Side-chain recognition between a minibinder and a tRNA-binding domain

The binder covered a largely hydrophobic surface on a tRNA-binding domain-containing protein (MARS, metG), running from the N-terminal segment and its short helix across several beta strands. The 90-residue minibinder laid helices against one part of this surface and paired its C-terminal tail with the strands.

Target sequence: MSISYDDFQKLDLRVAKILKIEEIPGKTKIVKGEIDLGDETRDVIIGGAEFYEPEDLIGKTVIVVANLEPKKWPV

Starting binder sequence: SENFKYIKYIIYLLYTIMSVLKKFEFFGPDKEEAEKLAKKDYKTEDDVVKALKKLYPDFTDEELRKIIKKMIKLISKAENIVLVKIYNIQ

Computed backbone of the complex, before any changes:
């Protein structure tokens, strides 16, 4: 369940602002989003979004692991 | 506004980060334990370390204190935080 502290230290944790949300057809637990990291914008998958209306997420701040390896998603 | 304001979010935030590091988004009782601990009032850093130790027993107390300080620094830079999981797709 947990990672080592050495692994935790390598995480590039950043704050980012949600710019856009796009619902994914057929998916209720994930949406596609665009986030502003300050020095770049990035497309991401957002999980746990079923508890929010999309308009309530836009403009909000999230914490992102910026150096996490990409995953393939059906989007 | 001070360290105590952010302590409640540390447990939720760390849980969210750890969830993203796993390949699966859905899991059972660990979420409930984290939510239970996150709802408690904490007066000192030592109390937060004790709570985090229940969730992450493999970290030393010193390591947990470093994590708490990093989380506070990160949270203090932000307003309107939502605790959702972010996955890179590039």

All structures and effects on binding described here came from computation, and none was checked by experiment. Mutations refer to the binder, and each variant was built on and compared with the running best, initially the starting design.

The variant p.Ile17Lys/p.Val20Arg/p.Leu74Pro had much lower predicted affinity. In the first helix, Ile17 had touched target Leu13 and Val20 target Leu68, while Leu74 in the fourth helix had covered target Leu13, Arg14, Val15 and Ile63. The variant could not be placed reliably on the target. Charges at hydrophobic contacts and a proline within a helix were both plausible causes.

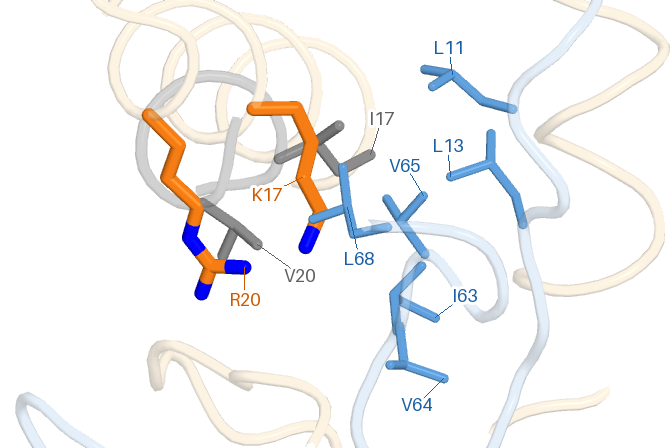
p.Ile17Lys/p.Val20Arg near target Leu13, Ile63 and Leu68, with old side chains gray, new ones orange and target residues blue. These views use one predicted model apiece and draw its polar contacts as dashes; the discussion ignores those that don't recur across predictions.

With p.Glu63His/p.Leu74Val, both in the fourth helix, predicted affinity was essentially unchanged. His63 lay against target Tyr5 as the glutamate had. The shorter Val74 gave up target Arg14 and Val15 but kept Leu13 and Ile63, suggesting that a smaller hydrophobic residue could suffice. The starting design remained the running best.

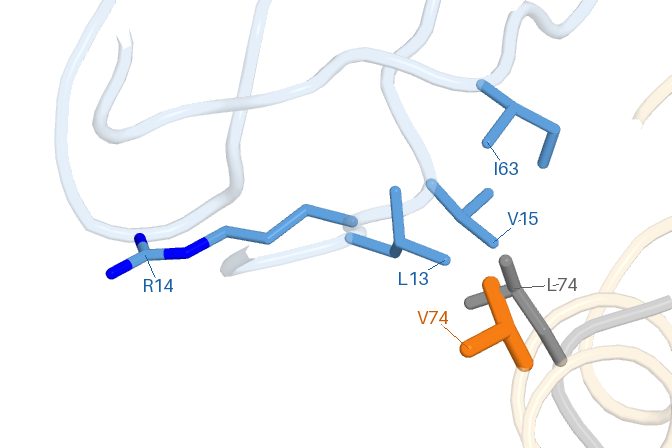
p.Leu74Val beside target Leu13, Arg14, Val15 and Ile63.

The combination p.Lys22Glu/p.Ile81Val/p.Ile86Val outperformed the starting design in silico and became the running best. Loop residue 22 lost a marginal contact with target Met1, and Val81 in the tail stayed on target Thr61. In the binder's strand, Val86 released target Ile46 but retained Val44, Val62 and Val64. A compact, strand-favoring valine may have fitted better, although binder Glu25 also gained a salt bridge to target Lys71, and no single mutation could be credited.

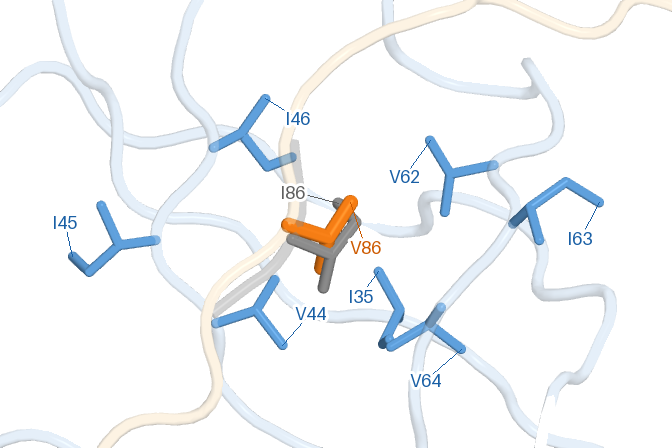
p.Ile86Val among target Val44, Ile46, Val62 and Val64.

The predicted effect of p.Phe4Leu/p.Val81Leu was positive, and this variant became the running best, carrying the previous changes at 22 and 86. Residue 4 in the first helix made no lasting target contact in either form. Leu81 shifted from target Thr61 to Val62 and Ile63. Reaching these more hydrophobic partners was a plausible benefit, though an indirect contribution from Leu4 could not be excluded.

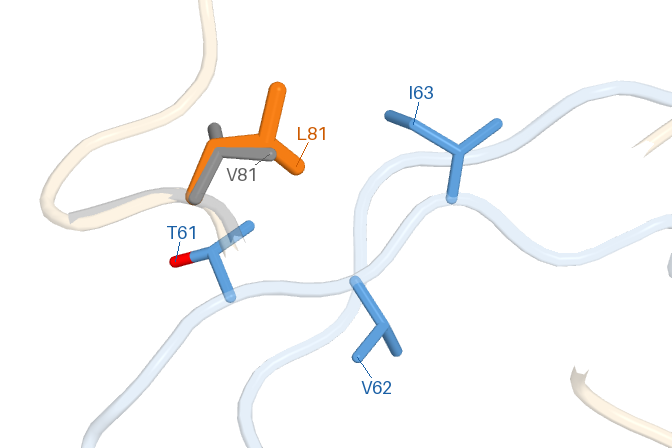
p.Val81Leu beside target Thr61, Val62 and Ile63.

For p.Val84Thr/p.Lys85Tyr, predicted affinity was far lower. Val84, just before the binder's strand, had nestled against target Ile46, Ala49 and Val62; threonine left them and hydrogen-bonded to the backbone of target Gly47. Tyr85 kept its backbone bond to that glycine but lost the packing against it. The new polar bond apparently did not repay the lost nonpolar contact.

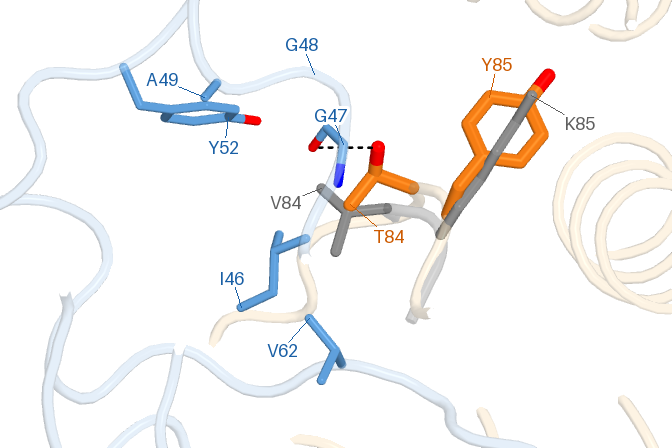
p.Val84Thr/p.Lys85Tyr near target Ile46, Gly47, Ala49 and Val62.

Introducing p.Leu14Phe/p.Tyr87Leu was expected to reduce affinity. Residue 14 in the first helix still met target Phe8. In the strand, Leu87 preserved the backbone bond to target Ile45 and the contact with target Trp73, but no longer packed against Ile45. The flat tyrosine ring may have spanned the two side chains better.

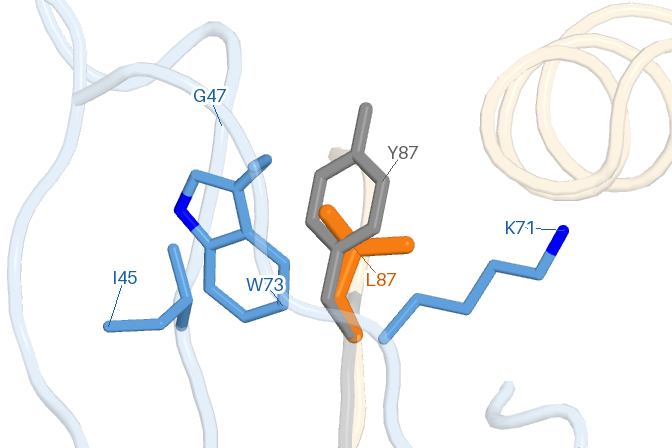
p.Tyr87Leu beside target Ile45 and Trp73.

The pair p.Ile17Leu/p.Ile89Glu underperformed by a wide margin in silico. Leu17 retained target Leu13 but lost Ile63. Near the C terminus, Glu89 lost target Lys32 and stayed against Asp43, Val44 and Ile45. A carboxylate beside an acidic residue and hydrophobic side chains was probably unfavorable, and the altered branching at 17 may have added to the cost.

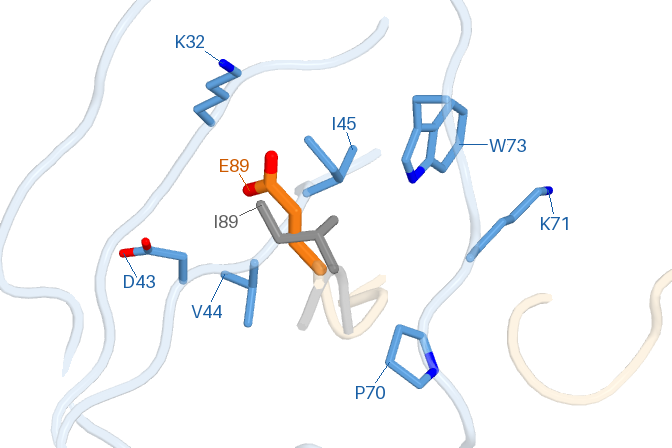
p.Ile89Glu near target Lys32, Asp43, Val44 and Ile45.

A large drop in predicted affinity followed p.Ile17Tyr/p.Gly28Thr/p.Ile89Val. Tyr17 hydrogen-bonded to the backbone of target Ile63 but left target Leu13, and loop residue 28 stayed clear of the target. Val89, like the glutamate, failed to contact target Lys32. The full shape of isoleucine may therefore have mattered at 17, 89 or both.

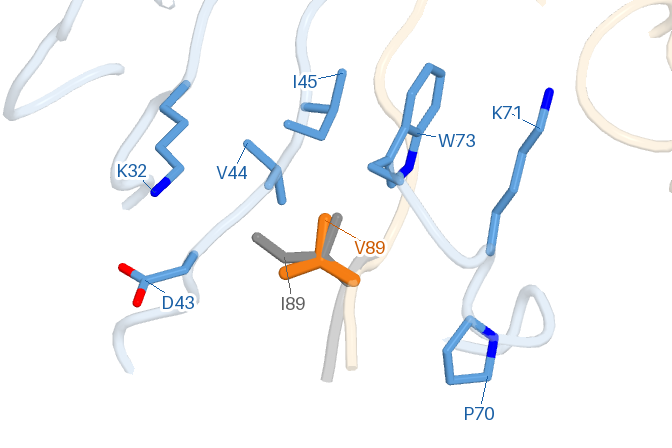
p.Ile89Val near target Lys32, Asp43, Val44 and Ile45.

The predicted effect of p.Phe59Met/p.Lys77Asn/p.Val82Asn was strongly negative. Met59, in a loop, kept target Ser4 and Tyr5 and added Ile3, while Asn77 in the fourth helix lost only a glancing contact with target Val15. In the tail, Asn82 maintained the backbone bond to target Thr61 but lost target Tyr52 and Leu57, a patch that probably suited valine better than a small amide.

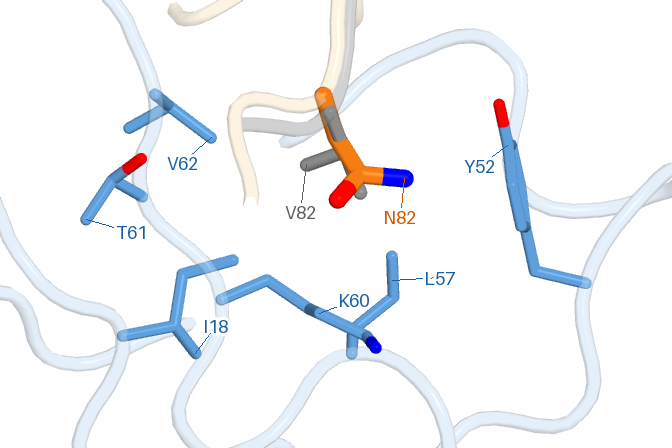
p.Val82Asn near target Tyr52, Leu57, Lys60 and Thr61.

With p.Lys31Arg/p.Ala78Gln/p.Val82Gln, predicted affinity was lower. In the second helix, residue 31 exchanged a salt bridge to target Glu50 for contact with Phe51, and loop residue 78 moved from target Thr61 to Val15. Gln82 kept all of valine's partners and added a hydrogen bond to target Tyr52. Burying its amide may have been costly, but the accompanying mutations prevented a firm assignment.

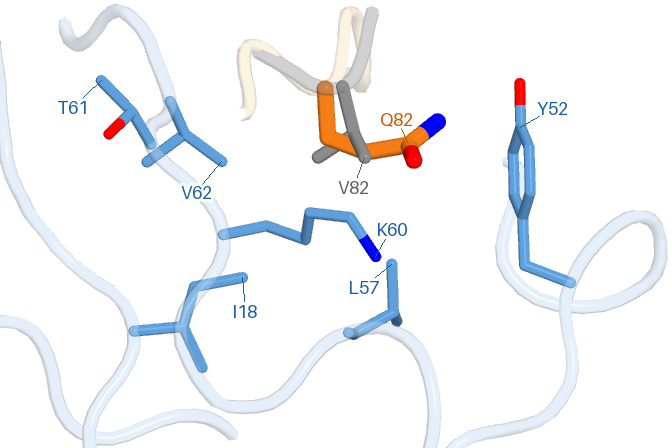
p.Val82Gln near target Tyr52, Leu57, Lys60 and Thr61.

The variant p.Gly28Trp/p.Lys66Arg/p.Val86Leu was expected to reduce affinity sharply. Trp28 made no persistent target contact, and Arg66 in the fourth helix remained on target Tyr5. Leu86 traded target Val44 for Ile46. Unlike valine and isoleucine, leucine lacks beta branching and may have sat poorly in the strand, although replacing the loop glycine could also have strained the binder.

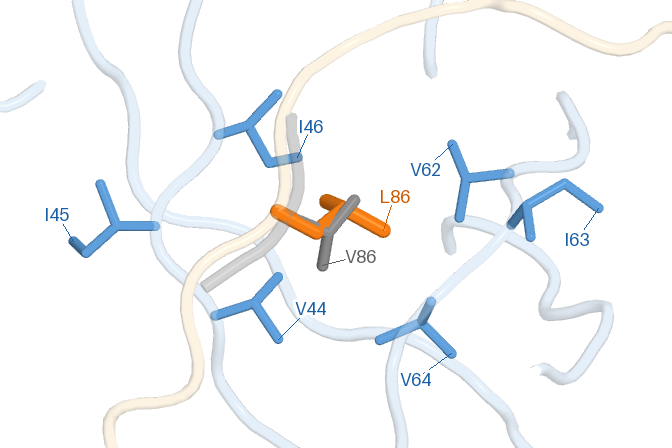
p.Val86Leu among target Val44, Ile46, Val62 and Val64.

In silico, p.Asn80Gly/p.Tyr87Trp underperformed the running best. Gly80 in the tail kept the backbone bond to target Thr61 but lost contact with target Lys60. Trp87 retained target Ile45 and Trp73 and also reached Gly47. Either the larger ring fitted less well than tyrosine, or a more flexible tail may have outweighed its added contact.

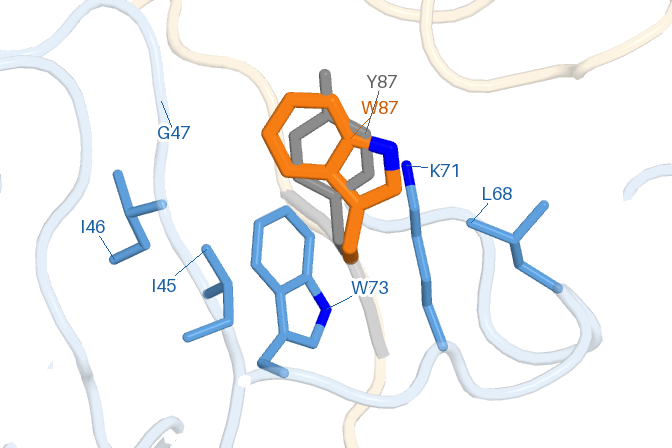
p.Tyr87Trp beside target Ile45, Gly47 and Trp73.

The predicted effect of p.Tyr9Glu/p.Phe27Glu/p.Met71Leu was roughly neutral, and the running best was retained. Residue 9 in the first helix stayed off the interface, and residue 71 in the fourth only grazed it. Glu27, in a loop, remained against target Met1 and added hydrogen bonds to its backbone and to target Ser2, suggesting that this edge tolerated polarity. The salt bridge from binder Lys31 to target Glu50 disappeared without a net penalty.

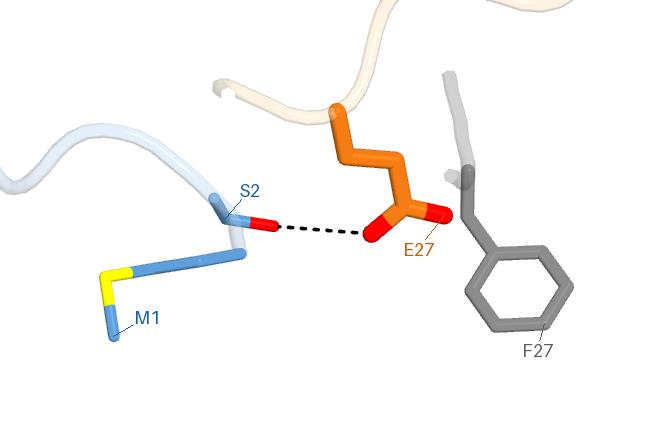
p.Phe27Glu beside target Met1 and Ser2, with the old binder superimposed on the new pose.

The pair p.Met71Phe/p.Glu79Trp gave lower predicted affinity. Phe71 turned a faint contact with target Phe8 into a definite one, and loop residue 79 kept its hydrogen bond to target Thr61. These contacts did not explain the decline, though elsewhere binder Ile17 lost target Ile63 and binder Val82 lost target Leu57.

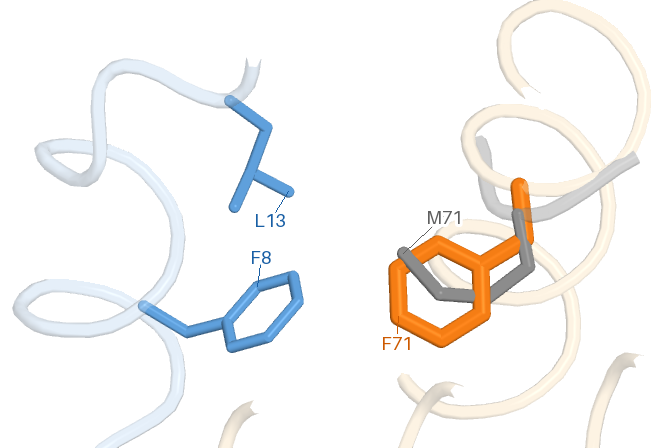
p.Met71Phe near target Phe8 and Leu13.

For p.Glu22Lys/p.Lys85Pro, the predicted effect was negative. Restoring Lys22 removed only a tenuous contact with target Met1. Pro85 still packed against target Gly47 and shared a backbone bond with it, so the local contacts offered little explanation. Proline, with its constrained backbone and missing amide hydrogen, generally suits strands poorly.

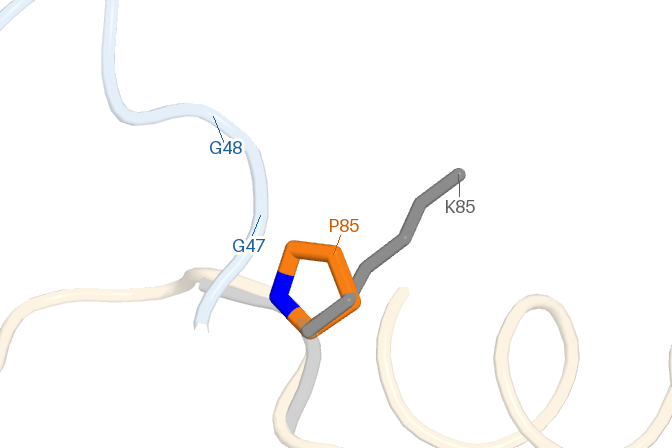
p.Lys85Pro beside target Gly47 and Gly48.

Predicted affinity fell steeply with p.Glu63Asp/p.Lys85Ala. Asp63 remained on target Tyr5, and Ala85 preserved both packing and backbone bonding with target Gly47, leaving the size of the loss unexplained. Aspartate is a weaker helix former than glutamate and alanine a weak strand former, so the cost may have lain in the binder's own structure.

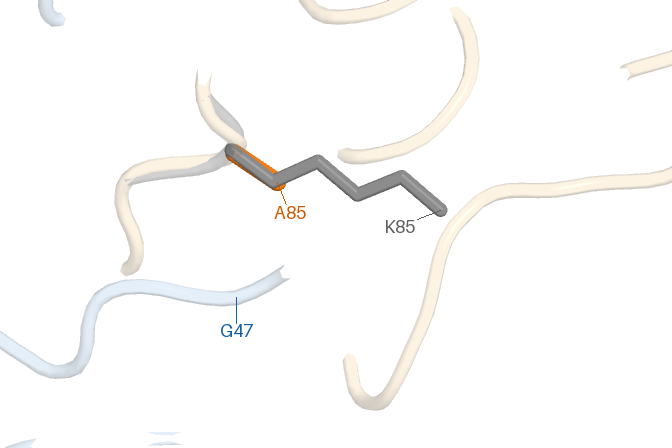
p.Lys85Ala beside target Gly47.

The combination p.Phe59Asn/p.Val86Phe greatly underperformed in silico. Asn59 left target Ser4 and Tyr5 for Ser2 and Ile3, hydrogen-bonding to the Ile3 backbone. Phe86 touched target Ile46 as well as Val44, Val62 and Val64. Its ring may have crowded a site suited to valine, while the loss of aromatic packing at 59 offered another possible cause.

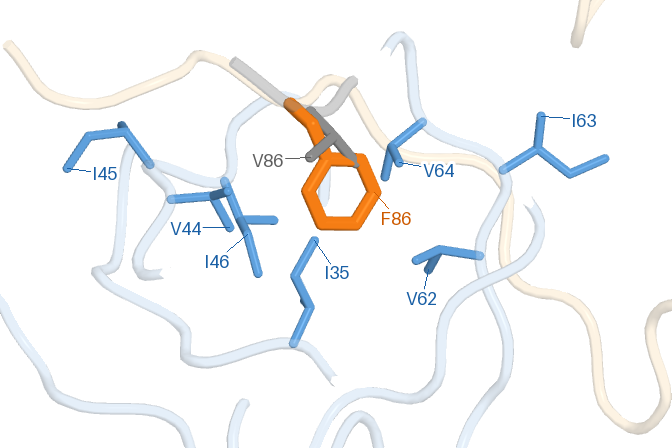
p.Val86Phe among target Val44, Ile46, Val62 and Val64.

The variant p.Leu13Ala/p.Ala78Arg/p.Asn80Trp was expected to reduce affinity substantially. In the first helix, Ala13 scarcely reached target Ile63, against which leucine had packed. Arg78 moved from target Thr61 to Val15, as glutamine had, and Trp80 kept the contacts of asparagine. Binder Leu81 also lost target Ile63, so poorer coverage of this hydrophobic residue was a likely contributor.

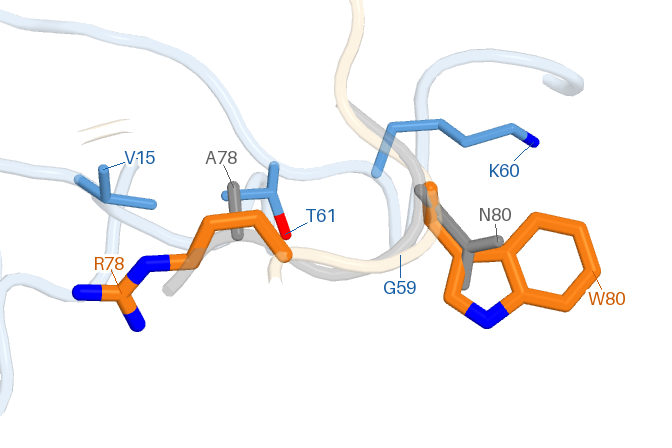
p.Ala78Arg/p.Asn80Trp near target Val15, Lys60 and Thr61.

The best design overall carried p.Phe4Leu/p.Lys22Glu/p.Ile81Leu/p.Ile86Val. Its predicted affinity was much higher than that of the starting design, and its interface was modeled with confidence.

Final binder sequence: SENLKYIKYIIYLLYTIMSVLEKFEFFGPDKEEAEKLAKKDYKTEDDVVKALKKLYPDFTDEELRKIIKKMIKLISKAENLVLVKVYNIQ

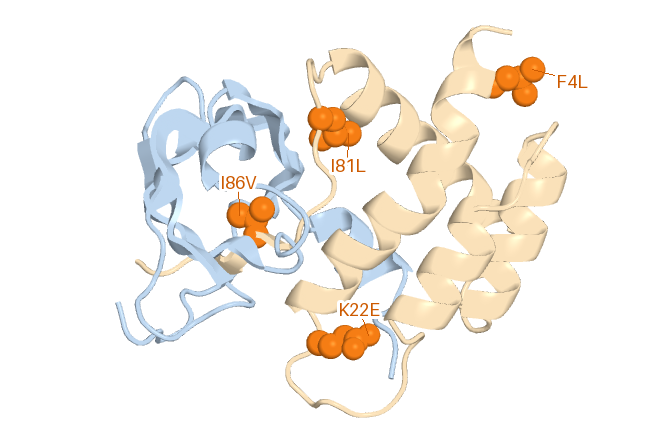
The final complex, with the target pale blue, the binder pale orange and side chains that differ from the start shown as orange spheres.

Because mutations were always combined, the preferences at individual positions remained inferences. The predictions favored a binder tail that paired its backbone with target Thr61, Gly47 and Ile45 and presented closely fitting hydrophobic side chains: leucine at 81 for target Val62 and Ile63, valine at 82 for Tyr52 and Leu57, valine at 84 and 86 for the patch around Val44, Ile46, Val62 and Val64, tyrosine at 87 for Ile45 and Trp73, and isoleucine at 89. Lysine was preferred at 85 and alanine at 78. Outside the tail, they favored binder Leu13 and Ile17 over target Ile63, a leucine or valine at 74, and Phe59 against target Tyr5, while positions 27 and 63 allowed some variation. They argued against polar residues at the hydrophobic contacts of 17, 82, 84 and 89, leucine or phenylalanine at 86, proline in the helix or strand, and trading nonpolar packing for an extra hydrogen bond.